Engineer: This site mixes greasy helical surface with charged side chains and exposed loop backbone. How does a small protein cover the first while finding polar partners for the rest?

Analyst: That is the problem posed by this FHA domain-containing protein from Chlorellaceae, and our candidate is a 94-residue minibinder. All structures and binding outcomes here are computed, not measured.

Engineer: The target sequence is: MTDSDTPQEPALLTLRLTRGPAAGTELVVQAPAQILGRTRVPRQLQIKDPNVSERHAQIAWDGKTWTVRDLGSSNGTTLNGRALERQGDACPLRNGDVIGFGDETEAAAEVLPAPDESQTVEHYIQAEAARLAEKLRARAEQATNKLRREWATHAKGVFT

The starting binder is: MSRRSFLELVDKIVDVLNKTVEDDELKEILVVLLLQRFAARPPAVADYIEAMDDEALRRLADRVIDRRGVDSEEARERQLELLRRFKREFFNID

Predicted starting complex, target first:
């Protein structure tokens, strides 16, 4: 096989659960496609929400963009508030989109483009490391501020 | 994906982090997060990691720690546990 026509690598897709019983979870989507459901199945995306079907949705790379489609879920799938057809066609998924899985769970999609041809692997690693470090710093800052508020509340209670 | 190609990727990750990150605790986490990023896009990286048994993960942790330049059994154990956790969570396996 010659690599002169190598397919474009998929963009990186992560789903951060923002609402529902599993809020706070981050899922990294594996190319080329994954099924999403409530049960723990190898190589599938799991959402720990009883209102999510065992095989709720499929997220797939179509060669140019990530897509989402409902697999006949009991409680439905929405994309930016719009209900998807049950067992419907794949819909394009863009950076910043919000997917609803059933009535309770929402996920924010983050899409990062694959590195272009001019970028060395080393430059890609350095850029991604910087992005991940910033993400971790922001999460640590949020956690620290939460603890400060909790400690302030506790100290106030001690004096009252 | 060959063992050689996979290990070259891991070595590149560690080499870049050695040059650009001074915080050792951050570095050990970033090794795993960067592996996750590569496993998510090229299917061959994911397939290689999925096939690794626990002894292979231990050898990978040993390689990473040696290349990070850290001589600490505690750091080795932390790196191994992070790799184990990554595999369990990324692939939904026990």

Rate Leu33→Phe with Phe90→Ala as a modification to its binding.

Analyst: Very harmful, the predictions say. In binder helix 2, Phe33 meets target Leu132 and Leu136 just as leucine does. In helix 5, Phe90 rests against target Val28 and Gln30, with a backbone hydrogen bond to Gln30, whereas alanine only grazes Gln30. Binder Arg41 also stops packing against target Tyr124. Lost bulk at 90 may matter, but the changes can't be separated. The start remains the running best.

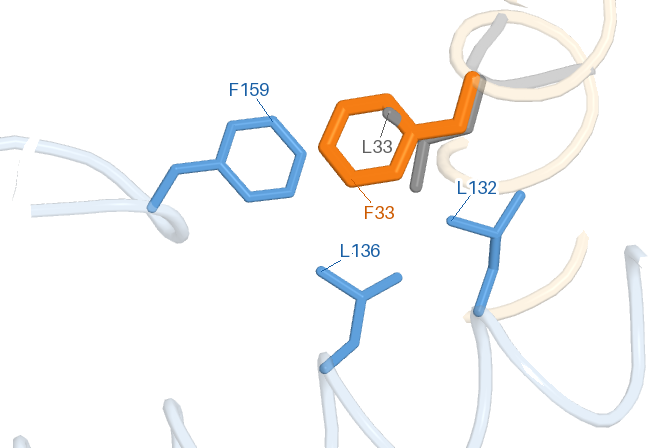
Leu33→Phe beside target Leu132, Leu136 and Phe159, with the old side chain gray, the new one orange and target residues blue. Dashes in these pictures mark polar contacts in a single prediction; the text counts only contacts that most of the models share.

Engineer: How would binding shift if the binder took on Leu34→Asp and Arg37→His?

Analyst: It is predicted to weaken sharply, with no reliable bound arrangement. Binder Leu34 lies against target Glu128, Ala129 and Leu132, while Arg37 touches Leu12 and Leu132 and forms a salt bridge with Glu128. Aspartate would put negative charge in a greasy spot beside that glutamate, a plausible but unisolated cause.

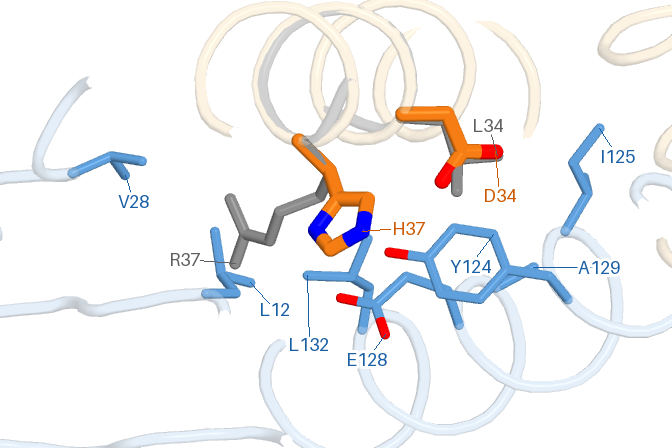
Leu34→Asp and Arg37→His laid onto the earlier pose, near target Leu12, Glu128, Ala129 and Leu132.

Engineer: Does Leu34→Ala with Phe91→Asn weaken binding?

Analyst: Yes, severely in the model, and again the docking is uncertain. Alanine would cover less of the target helix than leucine. Binder Phe91 leans on target Arg43, their backbones hydrogen-bonded, and asparagine lacks its broad ring. Either loss could be responsible.

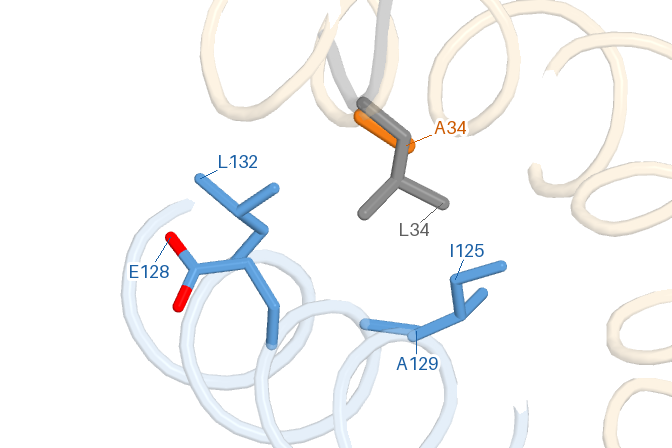
Leu34→Ala laid onto the earlier pose, near target Ile125, Glu128, Ala129 and Leu132.

Engineer: Would Phe90→Met disrupt binding?

Analyst: No, predicted binding looks undisturbed. Methionine still lies against target Gln30, though the Val28 contact and backbone hydrogen bond go. Binder Asn92 picks up target Val41, and binder Arg37 leaves target Leu132. A sizeable nonpolar side chain seems sufficient at 90, even without a ring. With no gain, Phe90 stays.

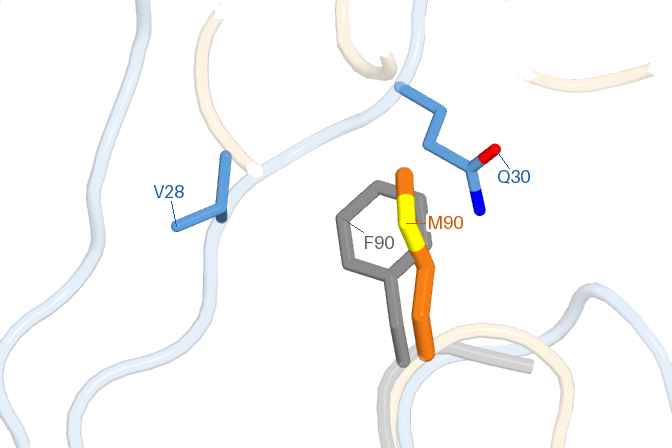
Phe90→Met beside target Val28 and Gln30.

Engineer: Rate Arg41→Asp together with Asn92→Gln.

Analyst: Most likely very harmful, and the model cannot place this mutant confidently. Binder Arg41 stretches along target Leu12 and Tyr124, hydrogen-bonding to the tyrosine. Aspartate is much shorter and oppositely charged. In the binder's tail, Asn92 hydrogen-bonds to target Arg40 and the Gln44 backbone, and glutamine's extra carbon could misplace the amide. Neither change is tested alone.

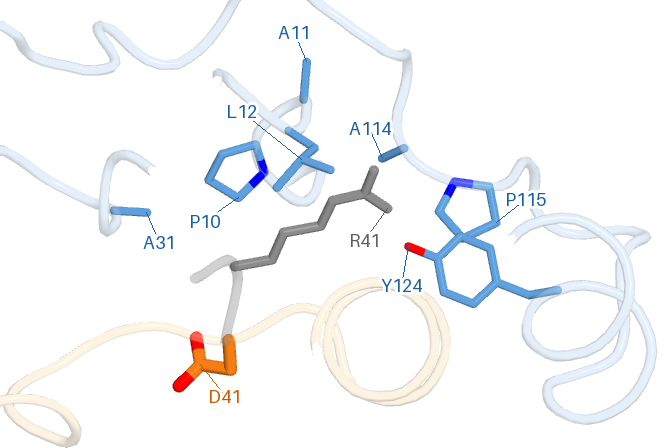
Arg41→Asp laid onto the earlier pose, near target Pro10, Ala11, Leu12 and Tyr124.

Engineer: What happens to binding with Ile13→Val and Asn92→His?

Analyst: It would likely weaken a great deal. In binder helix 1, valine keeps isoleucine's contact with target Ile125. His92 still touches target Arg40 and bonds to the Gln44 backbone, but loses the hydrogen bond to Arg40. Nearby, binder Phe90 and Phe91 lose their backbone bonds to the target, and Phe90 leaves target Val28. I suspect the histidine ring unsettles this stretch.

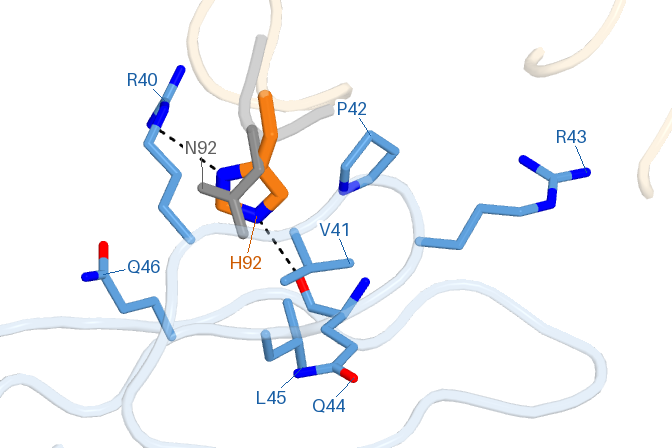
Asn92→His beside target Arg40, Val41, Pro42, Arg43 and Gln44.

Engineer: Do Ala46→Gln and Phe90→Asn weaken binding?

Analyst: Yes, the predicted loss is large, with no dependable docking. Ala46, in binder helix 3, only brushes target Gln30 and Arg43, and glutamine might crowd them. Asparagine at 90 lacks the nonpolar bulk that phenylalanine and methionine share. Both explanations remain open.

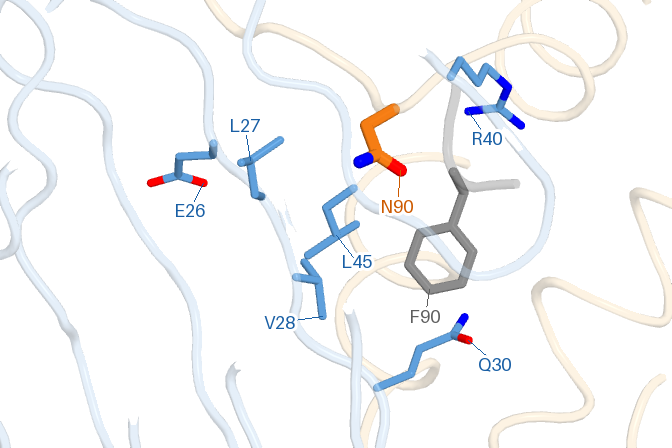
Phe90→Asn near target Val28, Gln30 and Arg40.

Engineer: Would Pro42→Arg in the binder disrupt binding?

Analyst: No, it enhances predicted binding. Proline, in the loop after helix 2, hardly reaches target Glu9, while arginine lies against it and forms a salt bridge. Binder Arg41 now pairs with Glu9 too, and binder Pro43 settles against target Ala31, although binder Phe90 leaves target Val28. Complementing that acid probably explains the gain. This mutant becomes the running best.

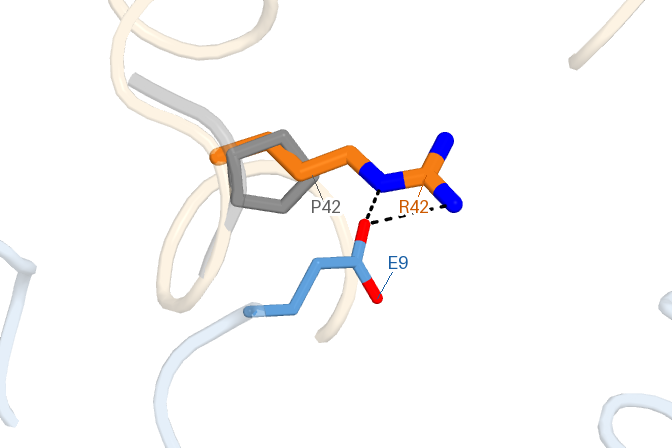
Pro42→Arg beside target Glu9.

Engineer: On that background, how do you rate Gln36→Met with Phe91→His?

Analyst: Strongly harmful, by prediction. Binder Gln36 sits against target Val28, which methionine scarcely touches. His91 largely loses phenylalanine's contact with target Arg43, including the backbone bond, and binder Phe90 and Ile93 lose their backbone bonds as well. New contacts elsewhere, including a salt bridge from binder Lys12 to target Glu122, don't compensate. The loosened tail points toward position 91, without clearing Met36.

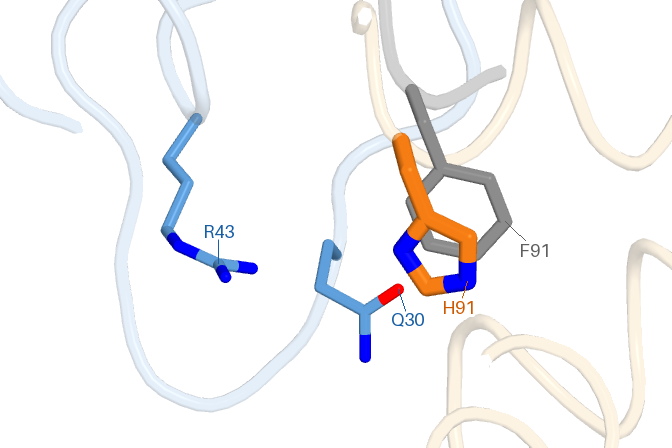
Phe91→His beside target Gln30 and Arg43.

Engineer: How would binding shift with Leu30→Ala and Asp47→Met?

Analyst: It is expected to fall steeply. Binder Leu30 covers target Leu132, and binder Asp47 forms a salt bridge with target Arg43. Neither replacement keeps a lasting contact. Binder Leu26 gains target Leu136, but binder Val16, Thr20 and Pro43 each lose packing. Nonpolar cover and charge pairing disappear together, so I can't apportion the damage.

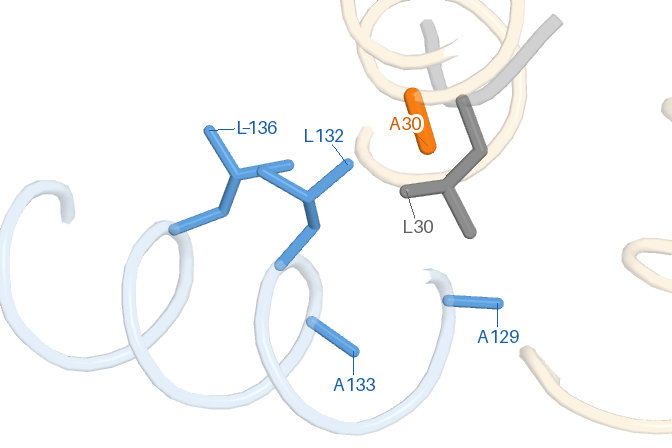
Leu30→Ala near target Ala129, Leu132, Ala133 and Leu136.

Engineer: Does Arg37→Asn with Ala44→Glu weaken binding?

Analyst: No, the model has it strengthening. In the running best, binder Arg37 touches target Leu12 and Leu132 and pairs with Glu26 and Glu128, but sits near positively charged Lys135. Asparagine keeps Leu12 and hydrogen-bonds to Glu128, giving up Leu132 and the salt bridges. Relief from repulsion may outweigh those losses. Binder position 44 has no persistent target contact either way, yet glutamate could act indirectly, so the credit belongs to the pair. Both changes join Arg42 in the running best.

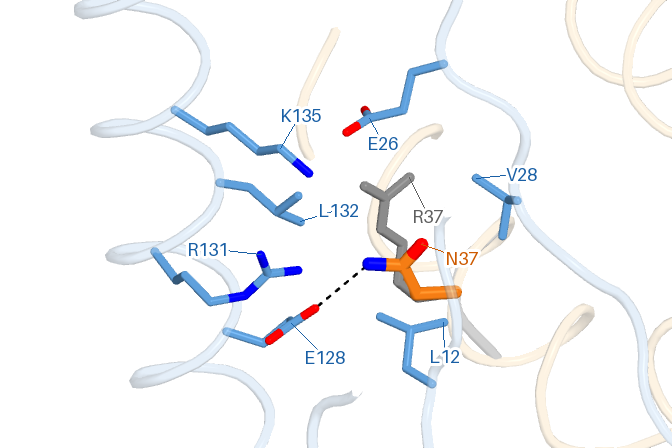
Arg37→Asn among target Leu12, Glu26, Glu128, Leu132 and Lys135.

Engineer: Would Asn37→Trp disrupt binding?

Analyst: Yes, predicted binding is badly disrupted. Tryptophan reaches target Leu112 and Leu132 as well as Leu12, but loses the hydrogen bond to Glu128, and binder Arg41 comes off target Ala11. Tryptophan is also neutral, so removing positive charge isn't enough. I infer that this spot prefers a polar partner for Glu128 to a bulky ring. Asn37 stays.

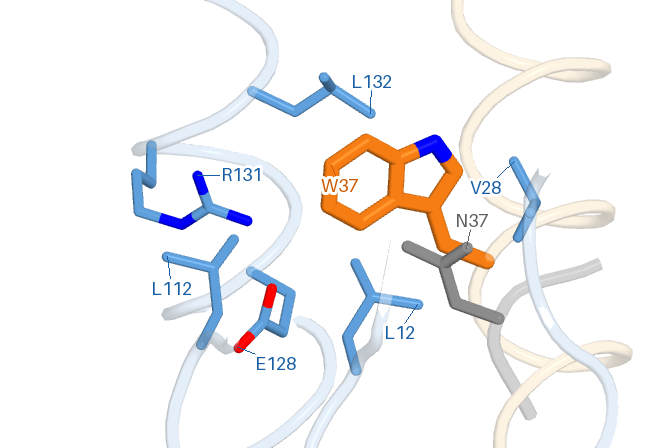
Asn37→Trp among target Leu12, Leu112, Glu128 and Leu132.

Engineer: Rate Ala39→Ser with Ala75→Ile.

Analyst: Neutral, most likely. These binder positions, in helices 2 and 5, make no sustained target contact before or after, which probably explains the tolerance. Binder Leu33 gains contact with target Leu132 without evident benefit, and neither change is kept.

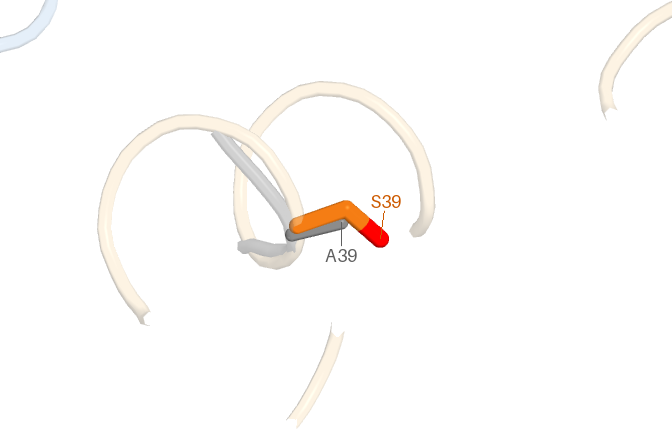
Ala39→Ser, with no target residue close enough to be drawn.

Engineer: How would binding respond to Phe38→Arg and Phe91→Ala?

Analyst: It would probably weaken greatly, and no trustworthy complex emerges. Binder Phe38 nestles against target Tyr124 and Ile125, where arginine would bring charge to a hydrophobic surface. Alanine at 91 removes the ring beside target Arg43. Either could be costly.

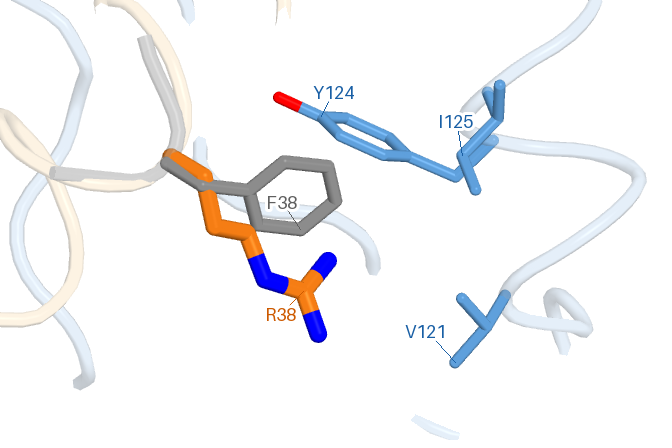
Phe38→Arg laid onto the earlier pose, near target Val121, Tyr124 and Ile125.

Engineer: Do Ile13→Val and Phe91→Tyr weaken binding?

Analyst: No, modelled binding looks unaffected, and neither is carried forward. Val13 still meets target Ile125, and Tyr91 preserves both the packing and the backbone bond with target Arg43, presumably because it keeps the six-membered ring. Valine's tolerance here also suggests that His92 caused the loss in the earlier Val13 mutant, although the background differs.

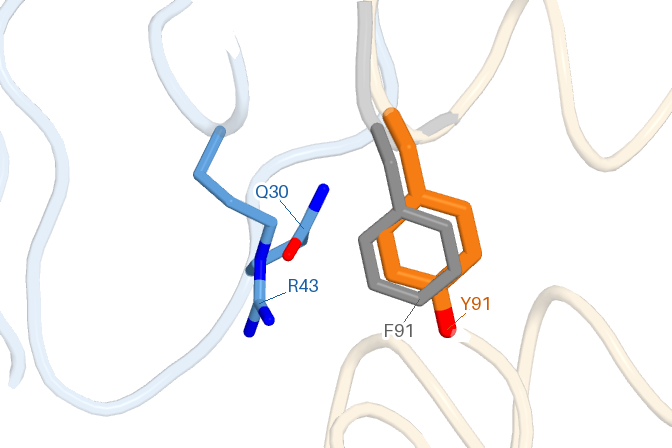
Phe91→Tyr beside target Gln30 and Arg43.

Engineer: Which design comes out best overall?

Analyst: The one carrying Arg37→Asn, Pro42→Arg and Ala44→Glu. It has a confidently modelled interface and is predicted to bind far better than the start. Its sequence is: MSRRSFLELVDKIVDVLNKTVEDDELKEILVVLLLQNFAARRPEVADYIEAMDDEALRRLADRVIDRRGVDSEEARERQLELLRRFKREFFNID

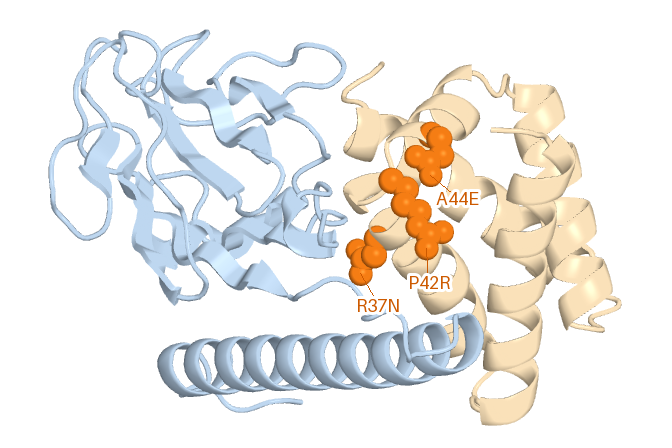
The final complex, with the target pale blue, the binder pale orange and side chains that differ from the start as orange spheres.

Engineer: So what does this target want from a binder?

Analyst: The predictions favor nonpolar cover for the target helix from Val121 to Leu136, supplied by binder Val16, Leu30, Leu33, Leu34 and Phe38, with isoleucine or valine at 13. Around that core they favor matched polar groups: binder Arg41 against target Tyr124, Arg41 and Arg42 paired with target Glu9, and Asp47 and Glu50 paired with target Arg43. At binder 37 they favor a small, neutral hydrogen-bonding partner for target Glu128, seen here alongside Glu44. Near the tail they favor phenylalanine or methionine at binder 90, phenylalanine or tyrosine at 91, and asparagine at 92.

They disfavor tryptophan at 37. Less certainly, since these changes come in pairs, they argue against shrinking or charging the hydrophobic core, reversing the charge at 41, removing the acid at 47, putting small or polar residues in place of the rings at 90 and 91, or enlarging 92.